Tuning a helical minibinder against RecX

The starting design is a 64-residue minibinder, modelled with its first and third helices against the bacterial regulatory protein RecX. Every structure and every effect on binding described here is computed rather than measured.

Target sequence: MKQAPRSQAPVGVCFVRGVDERRAIIRDAAVRLLARREHSRLELARKLGSRGHPDDLIEETVADLADDGLQSDDRFAQAFVRSALGRGQGPLRIRAGLAERGINSDIASTYFDLDADEWRERAASALYKRFGSAPVESRADWARRARFLAGRGFPSDVAAKVLGSLDRVP

Starting binder sequence: MSREERLFQAVYQFVMEQKRKGSSSSGKTVEELQEELVQELREKGYLDEEIALYFPGILDEEMQ

Predicted starting complex, target first:
């Protein structure tokens, strides 16, 4: 046991302290991430893993933060949907984004409930913001706008209602 | 889950993996991995026009 002035009591357990110090570092990093915004359990674990922390310690730390209520998949999902709707995203993209971050499709629809008219209005709004008020003037223009709406996650039947069918384009 | 949603999710997941730089350690380029996904989707019966609908749109939105 190394004797330094008055404070060397814990030196003899350096190996055990190393693991506890790592847990404290991981927790501190996780809390800073959560302070900026909500994170799903999976997203938080991925960010901590990208920083080189051991997976088993990450999983333990994230589980503890969820038990403490500092991390919540429910709050994450609510915030994610609010932001995605504000960005003009459609339902396919919102569900895919939730699934990618660990919120399975079985419960994804419980976080948003818009009817077909509301999705068409949002698709039209997104289209107007990107392309202005100009009507579809060619098959190539129709395809470009359809790809935009598809990438935003609007289903093809919604896009067709907003753009008009391809058969009606000169 | 609908056919259209399955296609969207497959493309979205691929793009998200490339964005994380945590894609497979196979040593393949992004283009080679994209070609493999496209071939897999064709084998599942998706048409080229369906696949082409989502790849550019999802890439444009996520690679900003």
């Amino acid at each position: 046991m190394k004797q330094a002035p008055r404070s060397q009591a814990p030196v003899g357990v350096c190996f055990v302290r190393g693991v506890d110090e790592r847990r404290a570092i991981i927790r501190d990093a996780a809390v800073r991430l959560l302070a900026r915004r909500e994170h799903s359990r999976l997203e938080l674990a991925r960010k901590l893993g990208s920083r080189g922390h051991p997976d088993d310690l990450i999983e333990e730390t994230v589980a503890d933060l969820a038990d403490d209520g500092l991390q919540s998949d429910d709050r994450f999902a609510q915030a994610f949907v609010r932001s995605a709707l504000g960005r003009g995203q459609g339902p396919l993209r919102i569900r895919a984004g939730l699934a990618e971050r660990g919120i399975n499709s079985d419960i994804a629809s419980t976080y948003f409930d818009l009817d077909a008219d509301e999705w068409r209005e949002r698709a039209a709004s997104a289209l107007y913001k990107r392309f202005g008020s100009a009507p579809v003037e060619s098959r190539a223009d129709w395809a470009r706008r359809a790809r935009f709406l598809a990438g935003r996650g609007f289903p093809s039947d919604v896009a067709a209602k907003v753009l008009g069918s391809l058969d009606r384009v000169p | 889950m609908s056919r259209e949603e399955r296609l969207f999710q497959a493309v979205y997941q691929f793009v998200m993996e490339q964005k994380r730089k945590g894609s497979s350690s196979s040593g393949k380029t992004v283009e080679e991995l994209q070609e493999e996904l496209v071939q897999e989707l064709r084998e599942k019966g998706y048409l080229d026009e369906e696949i082409a609908l989502y790849f550019p749109g999802i890439l444009d939105e996520e690679m900003q």

Binder helix 1 follows the target helix that runs from L92 to R101. The binder's E4 hydrogen bonds to target S156, E5 forms a salt bridge with R95, F8 lies against L92, R93, A96 and G153, and Q9 rests on A96. Farther along, Y12 hydrogen bonds to target R101, while M16 and R20 meet E100. On binder helix 3, L53, Y54 and P56 cover target R147 and A150, and E61 and E62 pair with R152 and R93. Each round mutates the working design, the best one so far, and is compared with it.

Round 1 combines F8P, M16G and E61D, and the predicted effect is strongly negative. The variant has no reliable placement on the target. Proline removes the ring that lay against target L92 and A96, glycine removes the side chain on E100, and aspartate shortens the reach toward R152. Proline and glycine also tend to destabilize helices, but the three effects cannot be separated.

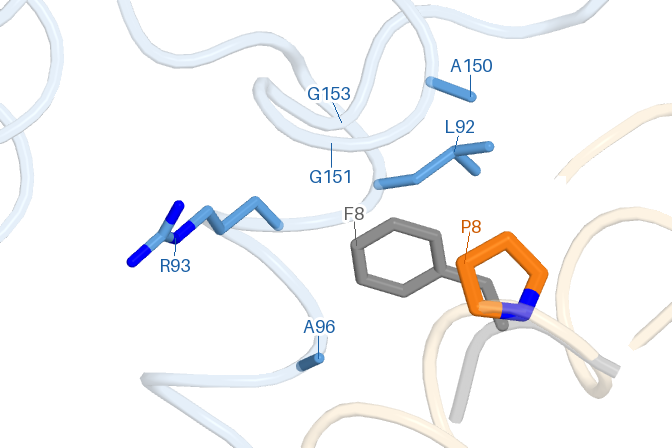
F8P near target L92, R93, A96 and G153, with the old side chain in gray, the new one in orange and target residues in blue. Throughout, dashed lines are the polar contacts of just the one model drawn; the text goes by what most predictions agree on, which may be fewer bonds.

Round 2 makes Y54F in helix 3, which is predicted to be very damaging. The tyrosine sat against target A150, and the variant cannot be positioned with confidence. Only a hydroxyl is removed, so that group may matter, although the starting contacts do not show why.

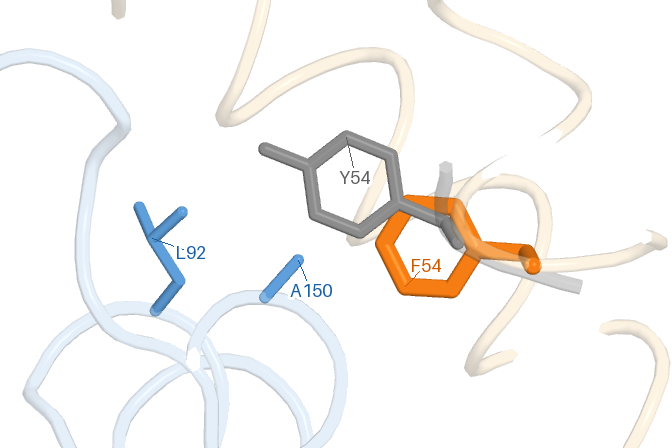
Y54F beside target L92 and A150, with the variant overlaid on the earlier pose.

In round 3, Q9V is predicted to be harmless. The glutamine in helix 1 rested on target A96, and the shorter valine only grazes it, suggesting that this contact contributes little. With no gain, the working design keeps Q9.

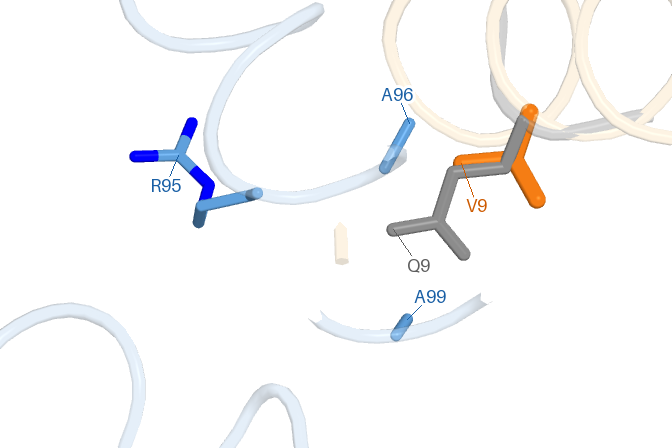
Q9V near target R95, A96 and A99.

Round 4 tries L53I, and the modelled interaction stays about the same. Leucine lay against target R147 and A150, whereas isoleucine, which branches nearer the backbone, just brushes them. The looser fit has no evident cost here, and L53 stays.

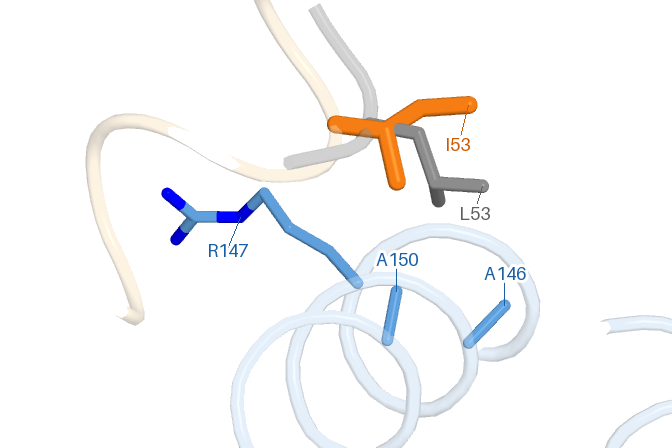
L53I near target A146, R147 and A150.

Round 5 brings together E4K, R20K and G57I. The modelled interaction gets much weaker, and no dependable pose emerges. E4 had hydrogen bonded to target S156 and its backbone, and lysine cannot accept hydrogen bonds as a carboxylate does. R20 had paired with target E100, and G57 left little bulk near R147 and G151. Any of these changes could be responsible.

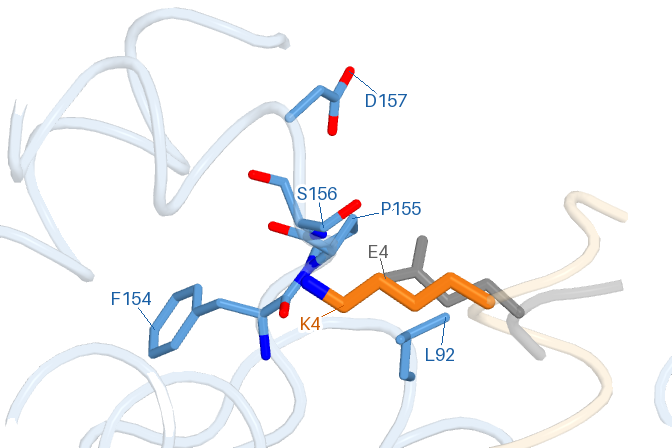
E4K near target L92, P155, S156 and D157, with the variant overlaid on the earlier pose.

In round 6, E5Q is predicted to be very harmful. The glutamate lay on target L92 and formed a salt bridge with R95, while the variant has no trustworthy pose. Glutamine keeps the shape but drops the charge, so a plausible reading is that a small polar group here depends on its attraction to R95.

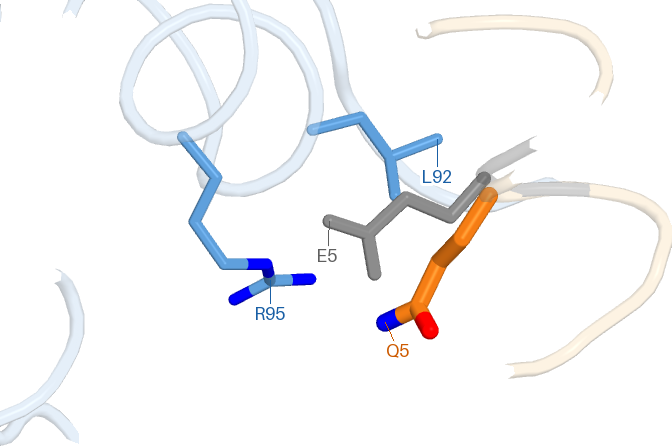
E5Q beside target L92 and R95, with the variant overlaid on the earlier pose.

Round 7 makes F8Y, and the predicted effect is positive. The ring keeps its contacts with target L92, R93, A96 and G153, and the new hydroxyl hydrogen bonds to the backbone of G151. The gain probably comes from adding a polar bond without giving up any of the ring's packing. Y8 enters the working design.

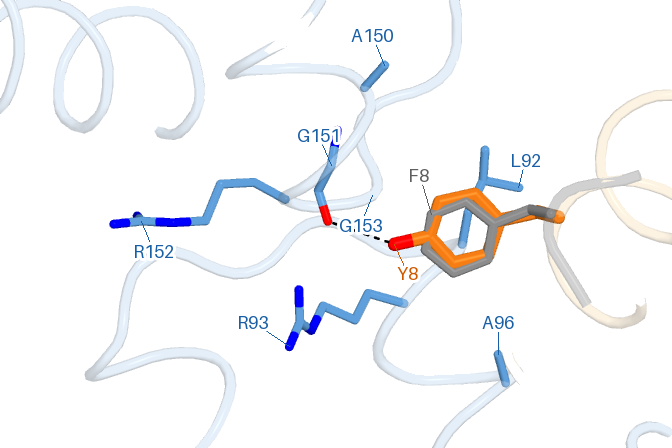
F8Y among target L92, R93, A96, G151 and G153.

Round 8 introduces E5R, Q9E and E61W, a set predicted to be severely damaging. In the working design, E5 now lies against target L92 and R95 without the salt bridge. Arginine keeps those contacts but puts a positive charge beside R95. Tryptophan at 61 retains contact with target R93 and loses the salt bridge to R152, and binder E62 stops packing against R93. E9 rests on target A96 as glutamine did. The poorer charge match to an arginine-rich surface is a likely cause, though no mutation is isolated.

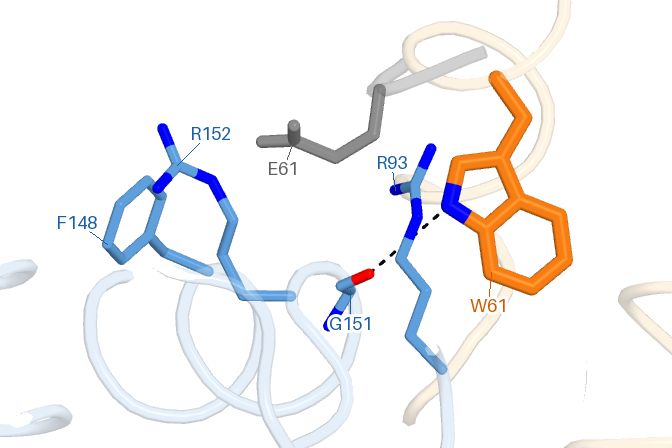
E61W near target R93, G151 and R152.

Round 9 tests L53I again, now alongside Y8, and the modelled interaction gets weaker. Leucine in this design packs against target A150, while isoleucine only skims A150 and R147. A similar loosening was neutral in round 4, and the contacts do not explain the difference. A mutation's predicted tolerance can evidently depend on the rest of the design.

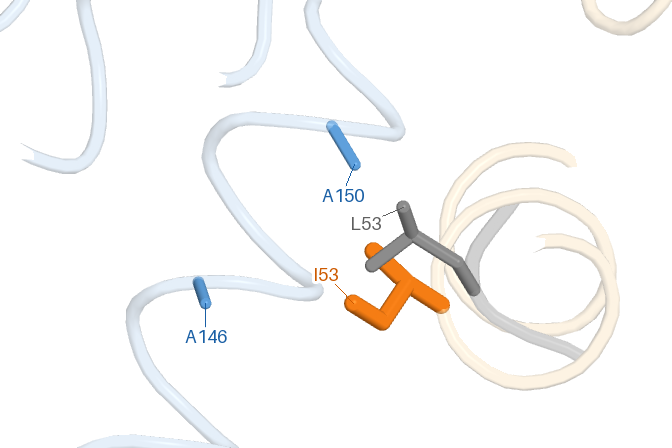
L53I beside target A146 and A150.

In round 10, Q9E alone is predicted to be tolerated, with no real change. Glutamate sits on target A96 just as glutamine did and finds no charged partner. This makes it an unlikely sole cause of the loss in round 8. The working design keeps Q9.

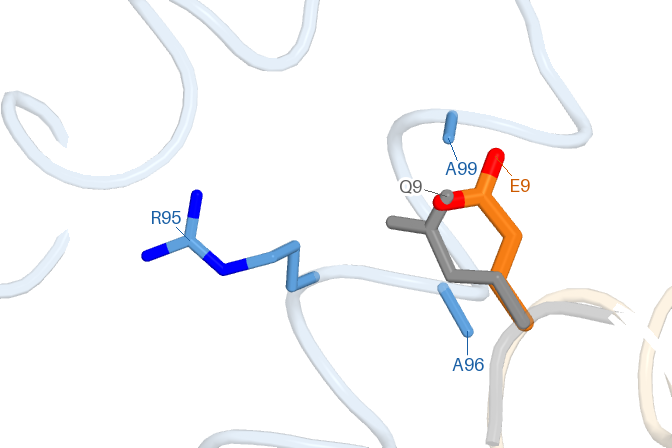
Q9E near target R95, A96 and A99.

Round 11 combines E5Y, Q9E and L53F, and together they are predicted to be advantageous. Y5 keeps the contacts with target L92 and R95 and extends to A96. F53 stays on target A150 and reaches S156, while E9 only lightly meets A96, A99 and S105. Elsewhere, binder Y12 gains a hydrogen bond to R93 and Y54 gains contact with L92. In exchange, E4 leaves L92 and approaches the like-charged D157, and E61 and E62 stop packing against R93.

Since Q9E was neutral alone, the broader coverage by the new rings is the likelier source of the gain, but neither is tested separately. Y5 also shows that position 5 need not be acidic, perhaps because a ring offers packing that glutamine could not. All three mutations are carried forward.

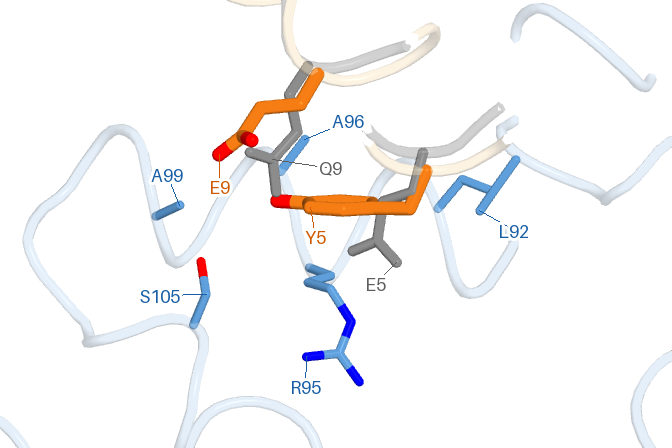
E5Y and Q9E near target L92, R95, A96, A99 and S105.

Round 12 applies E9D, I58M and E61T, with a large negative predicted effect. D9 and M58 remain marginal contacts, near target A96 and G151 respectively. Threonine at 61 gives up the salt bridge to target R152 and only grazes R93 and G151. Binder Y12 also loses R93, and M16 loses its packing on E100. The missing salt bridge echoes round 8, although the other mutations may contribute.

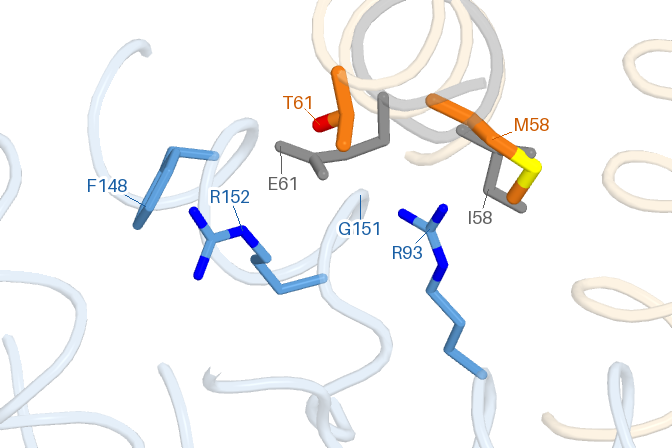
E61T and I58M near target R93, G151 and R152.

In round 13, Q13A is predicted to be harmful. Both glutamine and alanine at this helix 1 position make only glancing contact with target E100. Binder E4 even regains L92, and Y5 adds a hydrogen bond to S105. These contacts do not account for the loss, and Q13 is retained.

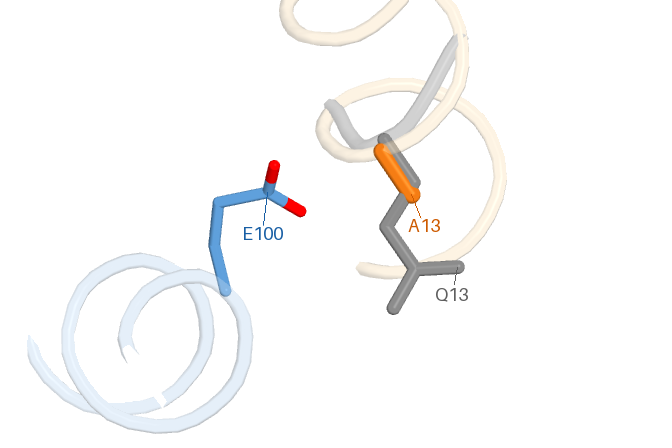
Q13A beside target E100.

Round 14 makes Y8R, F53V and Y54N. The modelled interaction gets far weaker, with no credible pose. Y8 had hydrogen bonded to the backbone of target G151, F53 had covered A150 and S156, and Y54 had packed against L92 and A150 while bonding to the backbone of S156. Removing these rings together probably strips the middle of the interface, and arginine at 8 adds positive charge near target R93. Their separate costs are unknown.

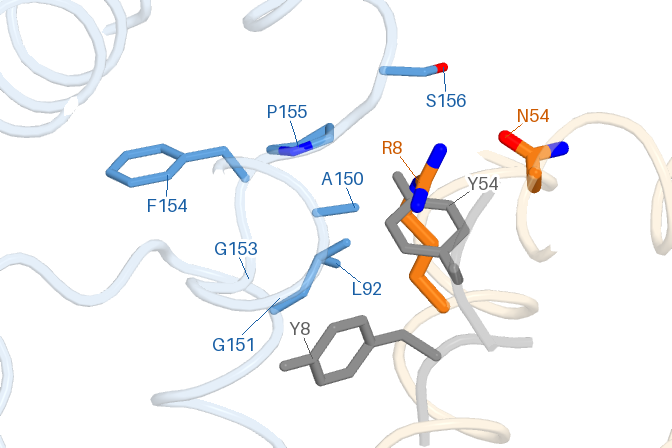
Y8R and Y54N near target L92, A150, G151, G153 and S156.

In round 15, Y12I, R20H and D60W are together predicted to be highly damaging. Y12 had lain along target R93, A96, G97 and E100 and hydrogen bonded to R93 and R101, whereas isoleucine scarcely reaches A96. H20 loses the salt bridge to target E100, and W60 trades the one with R147 for a faint touch on R130. Binder E61 also packs less on R152. F53 picks up target A146, apparently too little to offset losses spread across both helices.

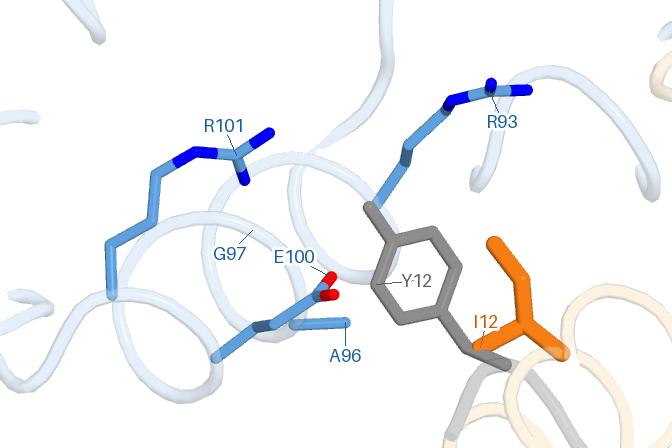
Y12I near target R93, A96, G97, E100 and R101.

Round 16 tries I58T, and the predicted effect is strongly negative. Either residue hardly meets target G151, so direct contact offers no explanation. Binder E4 shifts back onto L92 and away from D157, while Y12 loses both its packing and its hydrogen bond with R93. One possibility is that the larger, nonpolar isoleucine supports helix 3 and so helps position the rest of the interface.

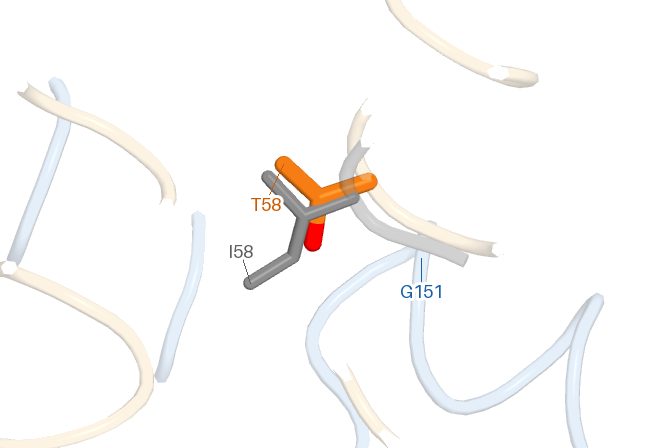
I58T beside target G151.

Round 17 combines M16H, R20Y and G57S, which are predicted to be very harmful. H16 lies on target E100 as methionine did, and S57 adds a hydrogen bond to the backbone of R147. Y20, however, has no stable contact with the target, so the E100 salt bridge is gone, along with the like-charge approach to R46. Binder Y12 loses its hydrogen bond to R93, and F53 slides from S156 toward A146 and R147. The lost salt bridge and the shifted fit may outweigh the new bond, but no single mutation can be blamed.

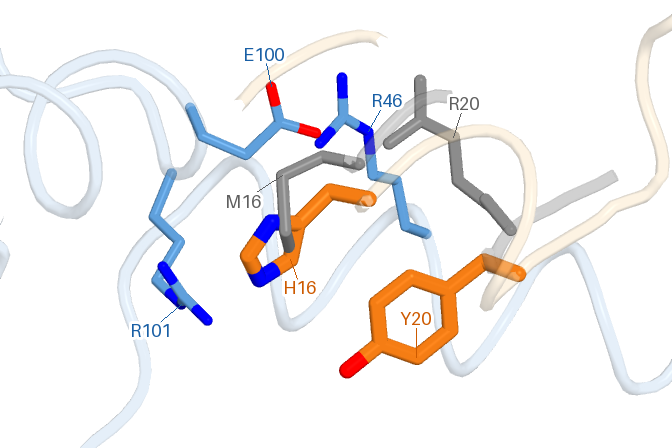
M16H and R20Y near target R46, E100 and R101.

The best design overall is the one from round 11, carrying E5Y, F8Y, Q9E and L53F. It is predicted to bind better than the starting design, and its interface is modelled with confidence.

Final binder sequence: MSREYRLYEAVYQFVMEQKRKGSSSSGKTVEELQEELVQELREKGYLDEEIAFYFPGILDEEMQ

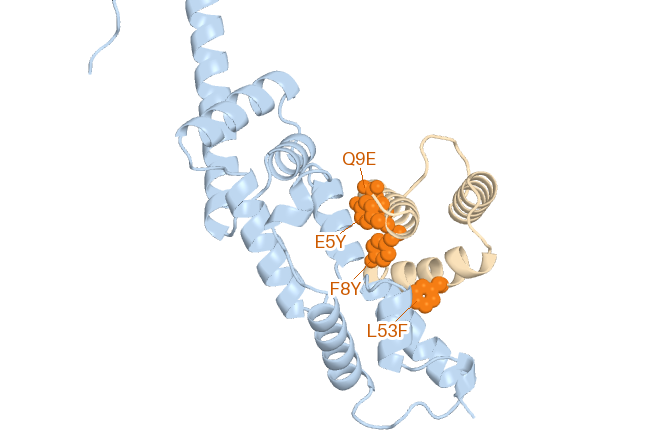
The whole final complex, with the target in pale blue, the binder in pale orange and the side chains that differ from the start as orange spheres.

Against RecX, the predictions favor a group of aromatic side chains covering target L92, A96 and A150, with hydroxyls that reach nearby polar groups. The clearest cases are tyrosine over phenylalanine at binder position 8, where it bonds to the backbone of target G151, and at position 54, where it bonds to the backbone of S156 in the final design. Y12 spans the target surface from R93 to R101. Y5 and F53 extend the aromatic coverage, though their predicted benefit is seen only in combination.

Around these rings, the predictions favor keeping binder D60, E61 and E62 opposite target R147, R152 and R93, binder R20 opposite E100, and binder E4 at S156. That support comes from contacts and combined mutations, and E62 is never varied. Position 9 is permissive, accepting glutamine, valine or glutamate. The models argue against glutamine at 5 and isoleucine at 53 alongside Y8 and, less directly, against positive charges facing target arginines, smaller replacements for the rings, and proline or glycine at contact positions in helix 1. They also favor keeping Q13 and I58, whose replacement weakens predicted binding even though they make almost no contact with the target.